# A minibinder against a Halolactibacillus acetyltransferase

The target is an acetyltransferase from Halolactibacillus.

Target sequence: MERLKLVLPTPEYKAACLDYRKEFEQFNEVMHGTAGLSHVESFEAWLKDIQNSYLEEELTDDRVPATTYLAVTVDTHHLIGMVNIRHRLNDVLKTSGGHIGYSVRASERQRGYATEMLGLALKKCQSLHIPRVLVTCDQDNIASAKTIKNNHGQLDQAFMHEGTMIEHYWIDLTEEA

Starting binder: MKKHKLYIPIKPFKKSGITQEELEKELVKGAAEFLDLDLEEYEYKVSLNEKKGRAKIEFKEKN

The two are predicted to dock like this:
């Protein structure tokens, strides 16, 4: 029985999302997989932007279609983490971002949630028929690497990008029905 | 009235003997699963773009 579900953000989650951001700020940590929640003028502006981000006709600049999900507990809808899924890769994402970015709030780490969240995100990728999913992490991020390997990620290469060594893992989805 | 659009690649559906009807059914199923939509509550339209190798799936909430 799954403990988490992925949901699209709605106005009902405003307080939870801002509290999530505040927790990362309190620990001086980077919020991955949130489509810029850390730097938005308002929750409403963020919500409007992410609602437009999977509509290819509405994209500007070098953006690819992407979808942002909240990972919440099934029983209490407690916000555990956030996931951003890019529907395809551009040159920058092939190097540093990959298909999936994600984060788990500090108070909920070390409970297996990151592994579960990535598994749920891969099911979303499978529903889009993405045959191989790229997930990246910094070379020294052992916890993220373990999360990726627990989801059958296979290390391909490591690349220097803007002063940081980034590992590329590929997850093959073509074998699933 | 809620509307959703999604683009899905069609190249992974390289199965011998698949009909267009079967292809569209699978594309709609995948799009609905991705967006967490109940197909009983939505009308849908599939448009194939063979040149771009993508399908556009549009959903419109039934009243």
């Amino acid at each position: 029985m799954e403990r988490l579900k992925l949901v699209l953000p709605t106005p009902e989650y405003k307080a939870a999302c801002l509290d999530y951001r505040k927790e990362f700020e309190q620990f001086n940590e980077v919020m991955h997989g949130t489509a810029g929640l850390s730097h938005v003028e308002s929750f409403e502006a963020w919500l409007k932007d992410i609602q437009n981000s999977y509509l290819e006709e509405e994209l500007t600049d070098d953006r690819v279609p992407a979808t942002t999900y909240l990972a919440v507990t099934v029983d209490t809808h407690h916000l555990i983490g956030m996931v951003n899924i890019r529907h395809r890769l551009n040159d920058v994402l092939k190097t540093s971002g990959g298909h999936i970015g994600y984060s788990v709030r500090a108070s909920e780490r070390q409970r297996g949630y990151a592994t579960e969240m990535l598994g749920l995100a891969l099911k979303k990728c499978q529903s889009l028929h993405i045959p191989r999913v790229l997930v990246t992490c910094d070379q020294d991020n052992i916890a993220s690497a373990k999360t990726i390997k627990n989801n059958h990620g296979q290390l391909d290469q490591a690349f220097m990008h803007e002063g940081t060594m980034i590992e590329h893992y590929w997850i093959d989805l073509t074998e699933e029905a | 009235m809620k509307k959703h659009k999604l683009y899905i690649p069609i190249k992974p559906f390289k199965k011998s003997g698949i009909t267009q009807e079967e292809l569209e059914k699978e594309l709609v199923k995948g799009a609905a699963e991705f967006l967490d939509l109940d197909l009983e509550e939505y009308e849908y339209k599939v448009s194939l773009n063979e040149k771009k190798g993508r399908a556009k799936i549009e959903f419109k909430e039934k009243n």

All structures and binding outcomes here are computational predictions, and none comes from an experiment.

## Around target L128, H129 and E57

Given the mutation I8→T in the binder's first strand, the candidate is expected to bind about as well as its parent, the starting design. I8 rests against target L128 and H129, whereas threonine hydrogen-bonds to the L128 backbone. The polar contact may offset the lost packing, and the parent stays.

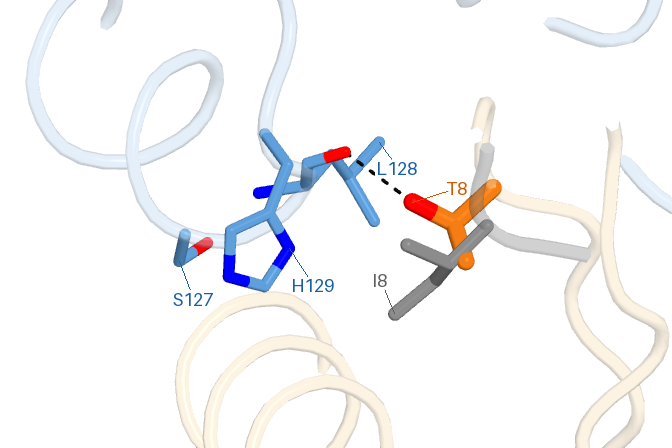
I8→T beside target S127, L128 and H129, with the old side chain gray, the new one orange and target residues blue. Each close-up shows one of several predicted models, with close polar atoms joined by dashes; the text goes by what most predictions agree on, which may be fewer bonds.

The predicted effect of F13→L with G30→L is detrimental. In the parent, loop residue F13 lies against target H129, and helix residue G30 grazes target S127. The candidate cannot be placed reliably on the target, so its contacts offer no explanation, and neither mutation can be blamed alone.

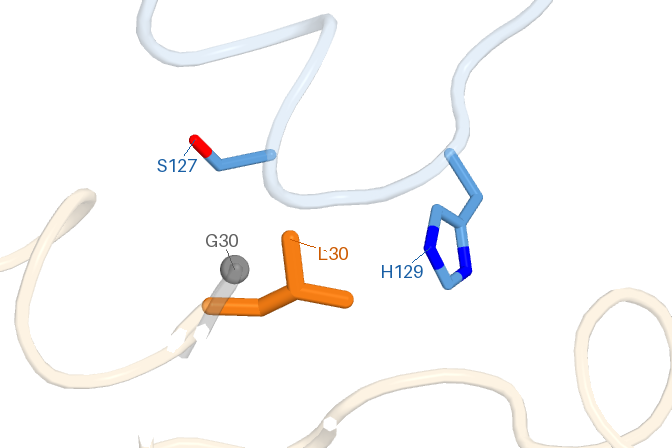
G30→L near target S127 and H129.

If F13→V is applied, predicted binding stays flat. Valine still reaches target H129, although binder L35 loses touch with target Y54. An aromatic ring seems dispensable at position 13, but the parent is retained.

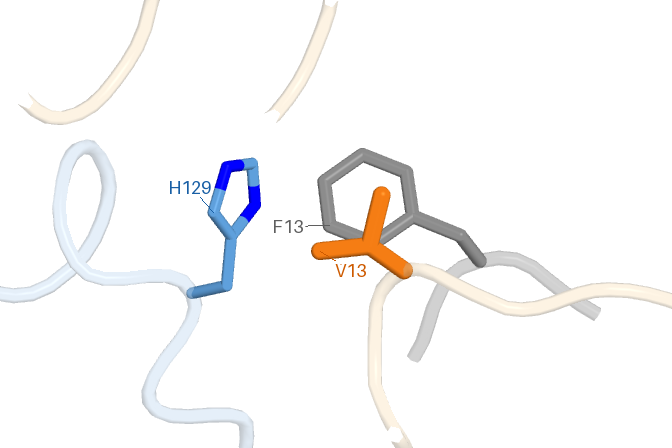
F13→V beside target H129.

With P9→L and K56→G, the binder's modelled affinity holds steady. Leucine, like proline, only brushes target L128 and H129. Glycine removes the third strand's salt bridge from K56 to target E57, suggesting that this pairing is not essential. Neither mutation is kept.

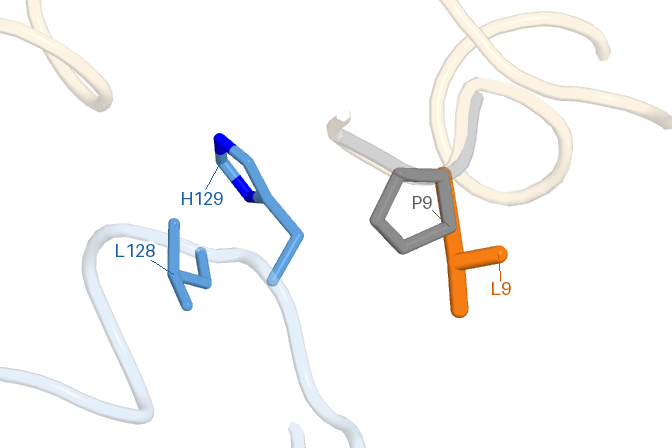
P9→L near target L128 and H129.

The next candidate combines I8→M and K56→R, and the predicted outcome is essentially no change. Methionine keeps target L128 but lets go of H129, while arginine, despite its charge, only skims target E57. Binder L6 and L35 also lose contacts, apparently at little net cost. The parent stays.

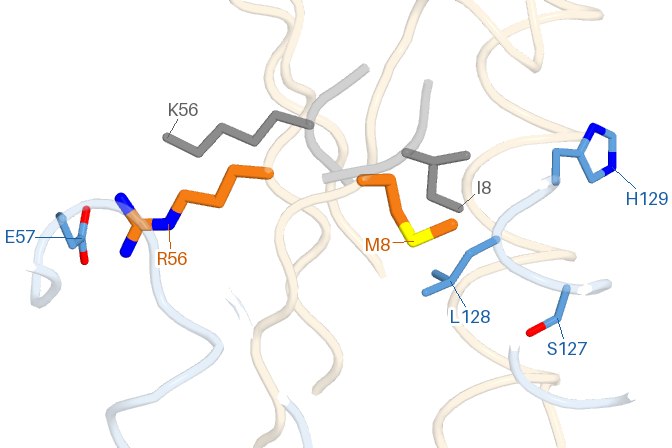
I8→M and K56→R with target E57, S127, L128 and H129.

## The binder's second strand and helix

Our model suggests that S47→T leaves recognition of the target much as it was. Neither side chain makes lasting contact from this second-strand position. Binder L35 again leaves target Y54 without evident penalty, and the mutation is not adopted.

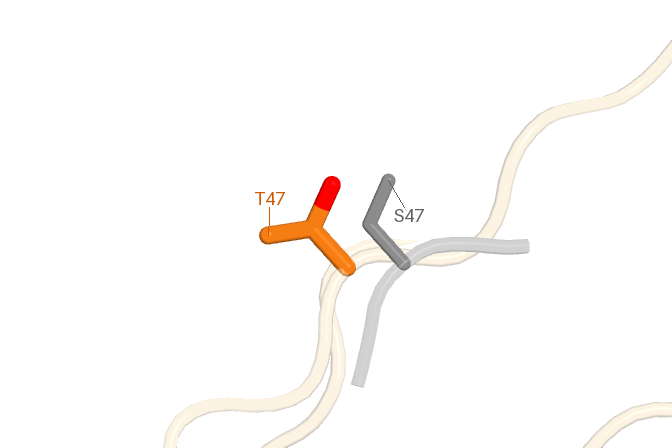
S47→T, with no target residue close enough to draw.

Given F34→I in the helix, the candidate is expected to surpass the parent in binding. Phenylalanine spreads across target T67, Y69, H87, K124 and L128. Isoleucine sits against K124, S127 and L128, and keeps the backbone hydrogen bond to Y69. Binder E33 gains a hydrogen bond to S127, and binder L6 moves from L128 to target Y54. The compact hydrophobic side chain may let the helix seat better, despite covering less surface. This candidate becomes the parent.

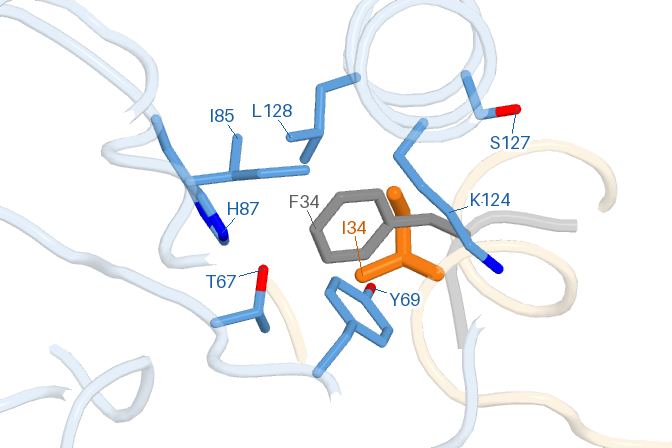
F34→I among target T67, Y69, H87, K124, S127 and L128.

## Around target Y54 and R88

The computed effect of Y7→A, in the first strand, is unfavorable. Tyrosine lies against target E56. Alanine gives that up and forms a backbone-to-backbone hydrogen bond with target Y54, while the salt bridge to target E57 passes from binder K5 to K56. The new bond probably cannot replace the surface the ring covered.

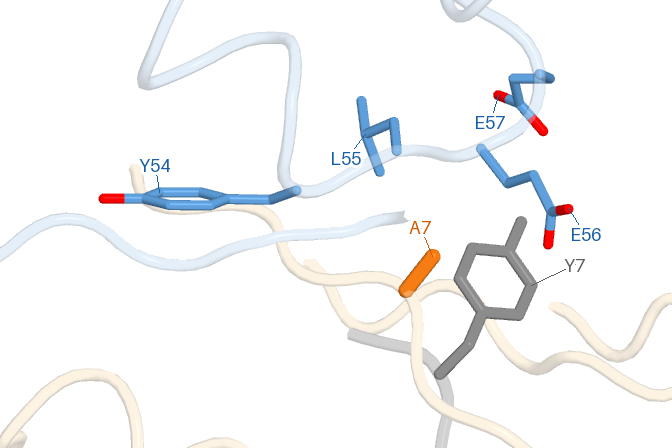
Y7→A beside target Y54, L55, E56 and E57.

If L35→W is introduced in the helix, predicted binding goes down. Tryptophan keeps leucine's contact with target Y54 and also reaches target L8, and binder D36 gains a salt bridge to target K124. However, binder L6 leaves Y54 and I34 leaves target S127. The large ring may displace neighbors that were better placed before.

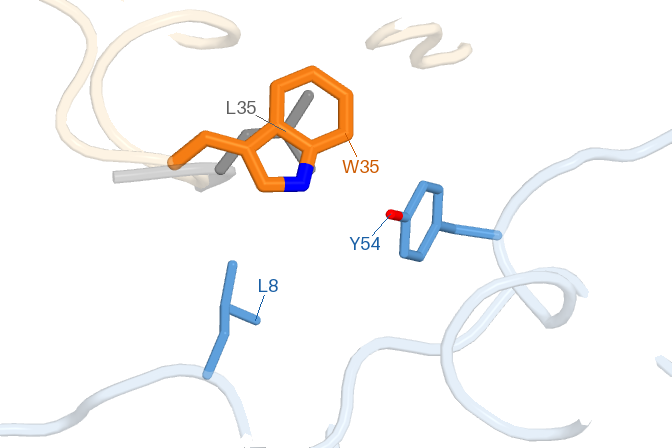
L35→W with target L8 and Y54.

Through P9→E, the binder's predicted affinity rises sharply. Proline only brushes target L128 and H129, but glutamate forms a salt bridge with target R88. Binder K5 now hydrogen-bonds to the backbone of target L55, and binder K52 takes over its pairing with target E57. Since leucine here, tried alongside K56→G, brought no gain, the negative charge probably matters more than removing proline. This becomes the parent, carrying F34→I and P9→E.

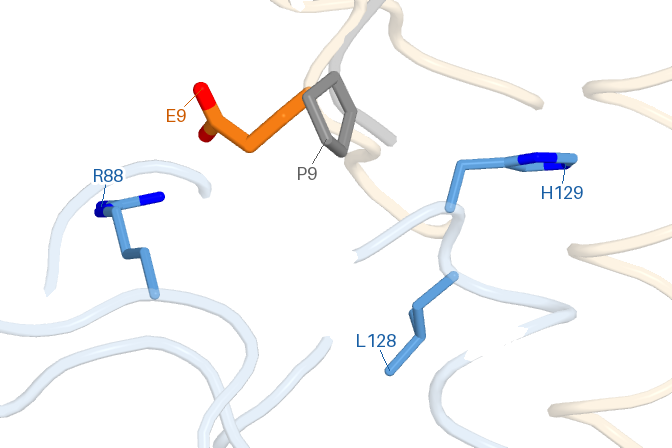
P9→E with target R88, L128 and H129.

## The target's acidic loop and the helix edge

Two mutations come together, E26→A and K52→R, and the predicted outcome is a steep decline. In the helix, E26 hardly reaches target H129, whereas A26 hydrogen-bonds to it through the backbone. In a binder loop, arginine fails to keep lysine's salt bridge to target E57. Binder F13 also leaves H129, and K5 loses its bond to target L55. This candidate cannot separate the two mutations' effects.

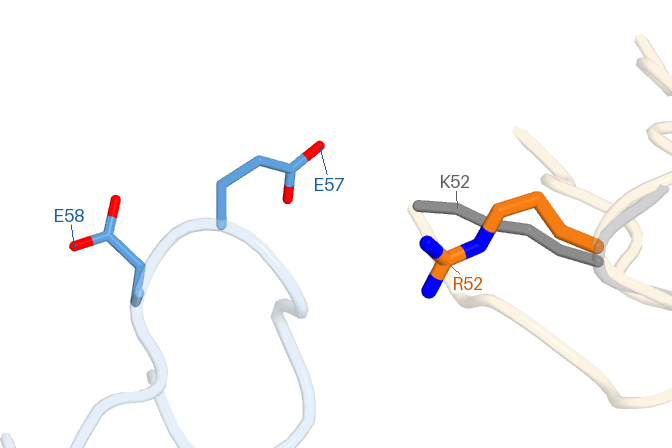
K52→R near target E57 and E58.

Our model suggests that Y7→A, now tried on the E9-bearing parent, hinders recognition. Alanine bonds through its backbone to target Y54 and H87 and nestles against L55 and P65, but abandons tyrosine's contacts with E56 and E57. Binder K5, F13 and K52 lose interactions too. Added backbone bonds again seem a poor substitute for the ring.

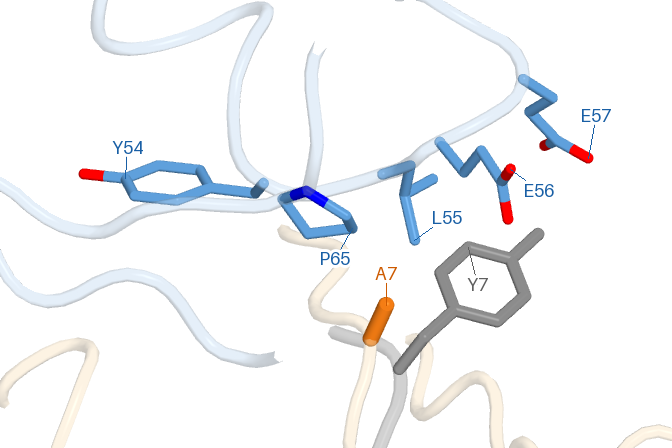
Y7→A with target Y54, L55, E56, E57 and P65.

Given E33→R in the helix, the candidate is expected to fall short of the parent. Both residues hydrogen-bond to target S127 and, through their backbone, to target K124, so the local bonds do not explain the decline. A positive charge near K124 may be unwelcome, though contacts with the target's acidic E56–E57 loop also rearrange.

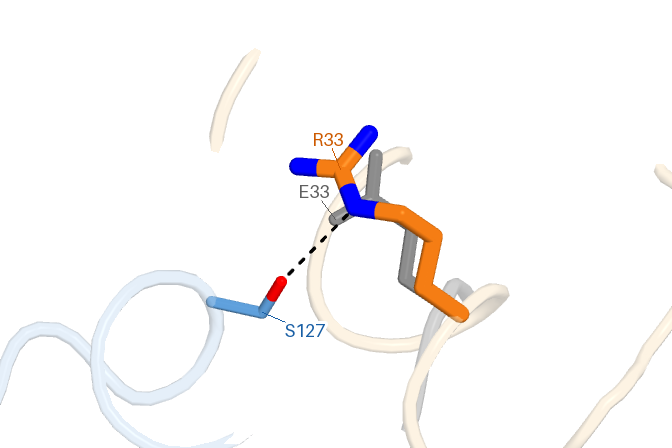
E33→R beside target S127.

The predicted effect of F13→S with K52→R is roughly neutral. Serine stays against target H129 and adds hydrogen bonds to it, while arginine again drops the salt bridge to target E57. The binder shifts, and its E9 leaves target R88 for the vicinity of the like-charged E56. Gains and losses may cancel, and the parent stays.

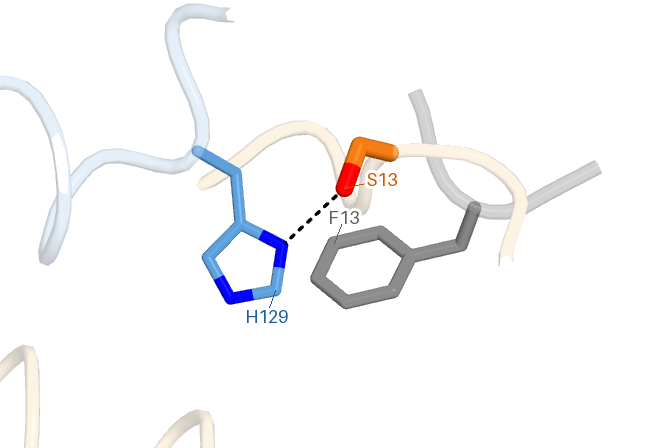
F13→S beside target H129.

## Behind the interface

If I18→M and I57→V are applied together, predicted binding goes up substantially. Neither binder position, in a loop and the third strand respectively, makes stable target contact before or after. Yet binder Y7 gains a backbone pairing with target Y54 and contact with L55, and E9 settles against target P65, while some contacts with S127 and E57 fade. A subtle adjustment of the binder's fold may be responsible, though neither mutation can take the credit alone. Both carry forward into the new parent.

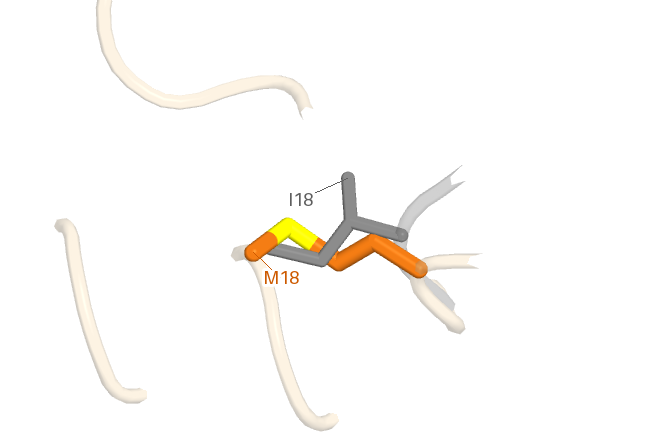
I18→M, with the old binder laid onto the new pose and no target residue close enough to draw.

## The strand edge and the loop facing target H129

With Y7→N, modelled affinity falls sharply. Asparagine keeps the backbone pairing with target Y54 and adds hydrogen bonds to the L55 and E56 backbones, but no longer touches E57. Binder N49 and R54 lose hydrogen bonds to that same loop. As with alanine, the likely lesson is that tyrosine's broad ring supports this region better than a smaller side chain does.

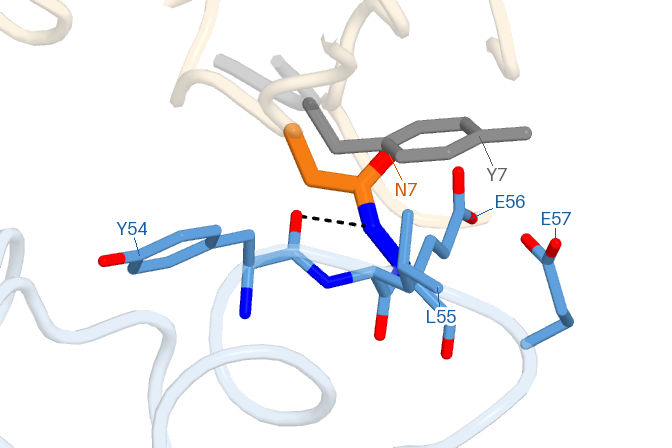
Y7→N along target Y54, L55, E56 and E57.

A change is made in the third strand, R54→L, and the predicted outcome is a decline. Arginine hydrogen-bonds to the backbones of target E56 and E57 and leans on P65. Leucine, whose side chain cannot donate hydrogen bonds, lies against target R88 instead. Binder E9 loses its salt bridge to R88, and Y7 its pairing with target Y54, suggesting that arginine helps hold the first strand in position.

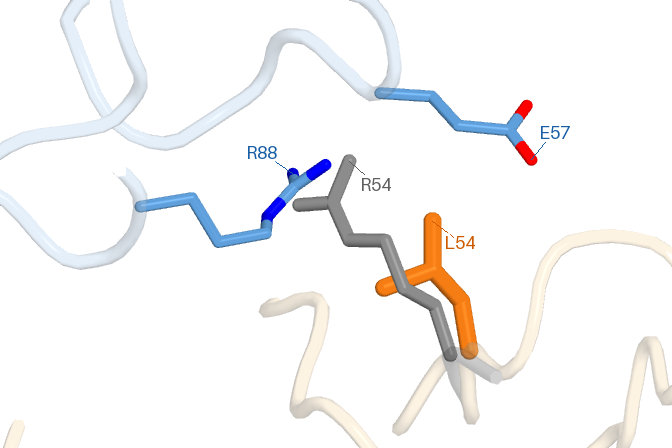
R54→L near target E57 and R88, with the old binder laid onto the new pose.

Our model suggests that F13→W greatly hinders recognition. In this parent, phenylalanine touches both target L128 and H129, whereas tryptophan finds no lasting contact. The binder shifts, pulling its Y7 from target Y54 and L55 and its E9 from P65. The larger ring probably does not fit.

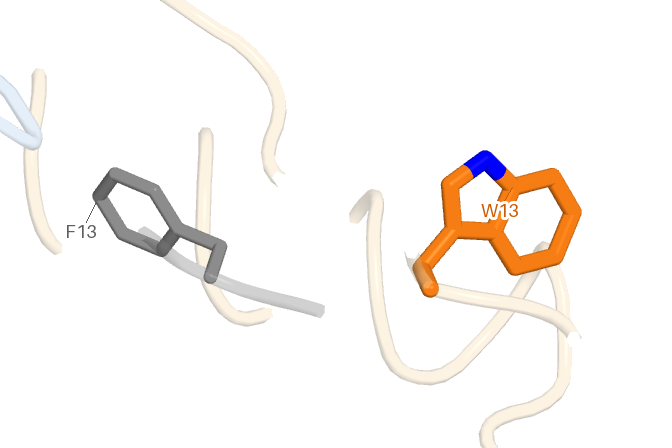
F13→W, with the old binder laid onto the new pose and no target residue close enough to draw.

Given F13→Y, the candidate is expected to fall far short of the parent. Tyrosine keeps target H129 and hydrogen-bonds to the S127 backbone, but loses L128. Binder P12 also leaves H129, and R54 leaves target P65. Valine and serine (the latter with K52→R) were tolerated in earlier parents, so the limit here seems to be size, with even an added hydroxyl being too much.

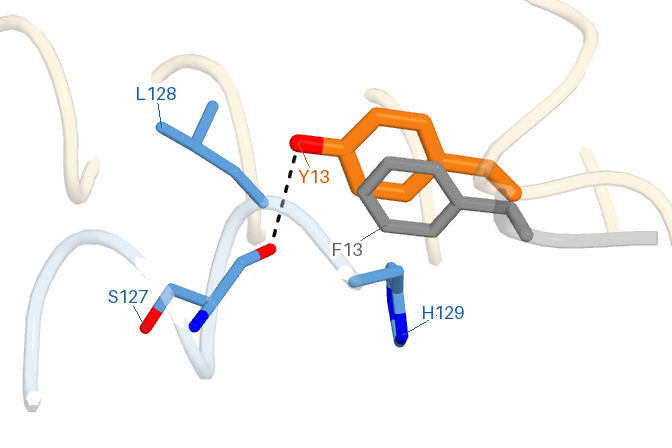
F13→Y with target S127, L128 and H129.

## The whole interface

The best design carries P9→E, I18→M, F34→I and I57→V. It is predicted to bind far better than the starting design, with a confidently modelled interface.

Final binder: MKKHKLYIEIKPFKKSGMTQEELEKELVKGAAEILDLDLEEYEYKVSLNEKKGRAKVEFKEKN

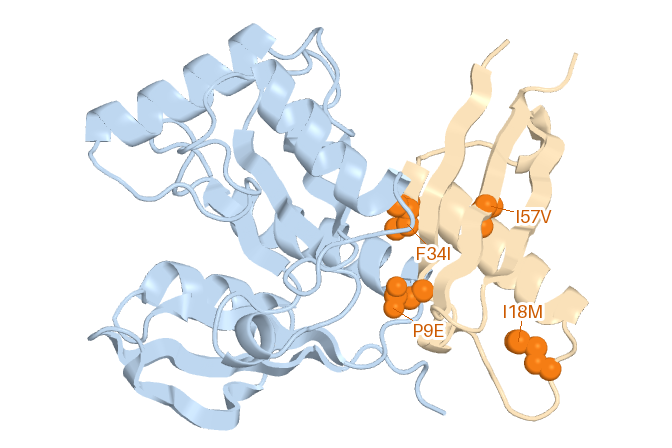
The final complex, with the target pale blue, the binder pale orange and side chains that differ from the start as orange spheres.

Along the target's Y54–E58 stretch, the predictions favor a binder strand that pairs with the Y54 backbone and lays a tyrosine, at position 7, across L55, E56 and E57. They also favor arginine at binder position 54, donating hydrogen bonds to the acidic loop's backbone, and glutamate at position 9, facing target R88.

Against target K124 and L128, they favor a compact hydrophobic residue such as isoleucine at position 34, with glutamate preferred over arginine at 33. Position 13, beside target H129, appears to suit phenylalanine and to tolerate some smaller residues. Positions away from the target matter too, as M18 and V57 do jointly.

The predictions weigh against rings larger than phenylalanine at 13, tryptophan at 35, leucine at 54, and trading the ring at 7 for a small side chain, even when that adds hydrogen bonds.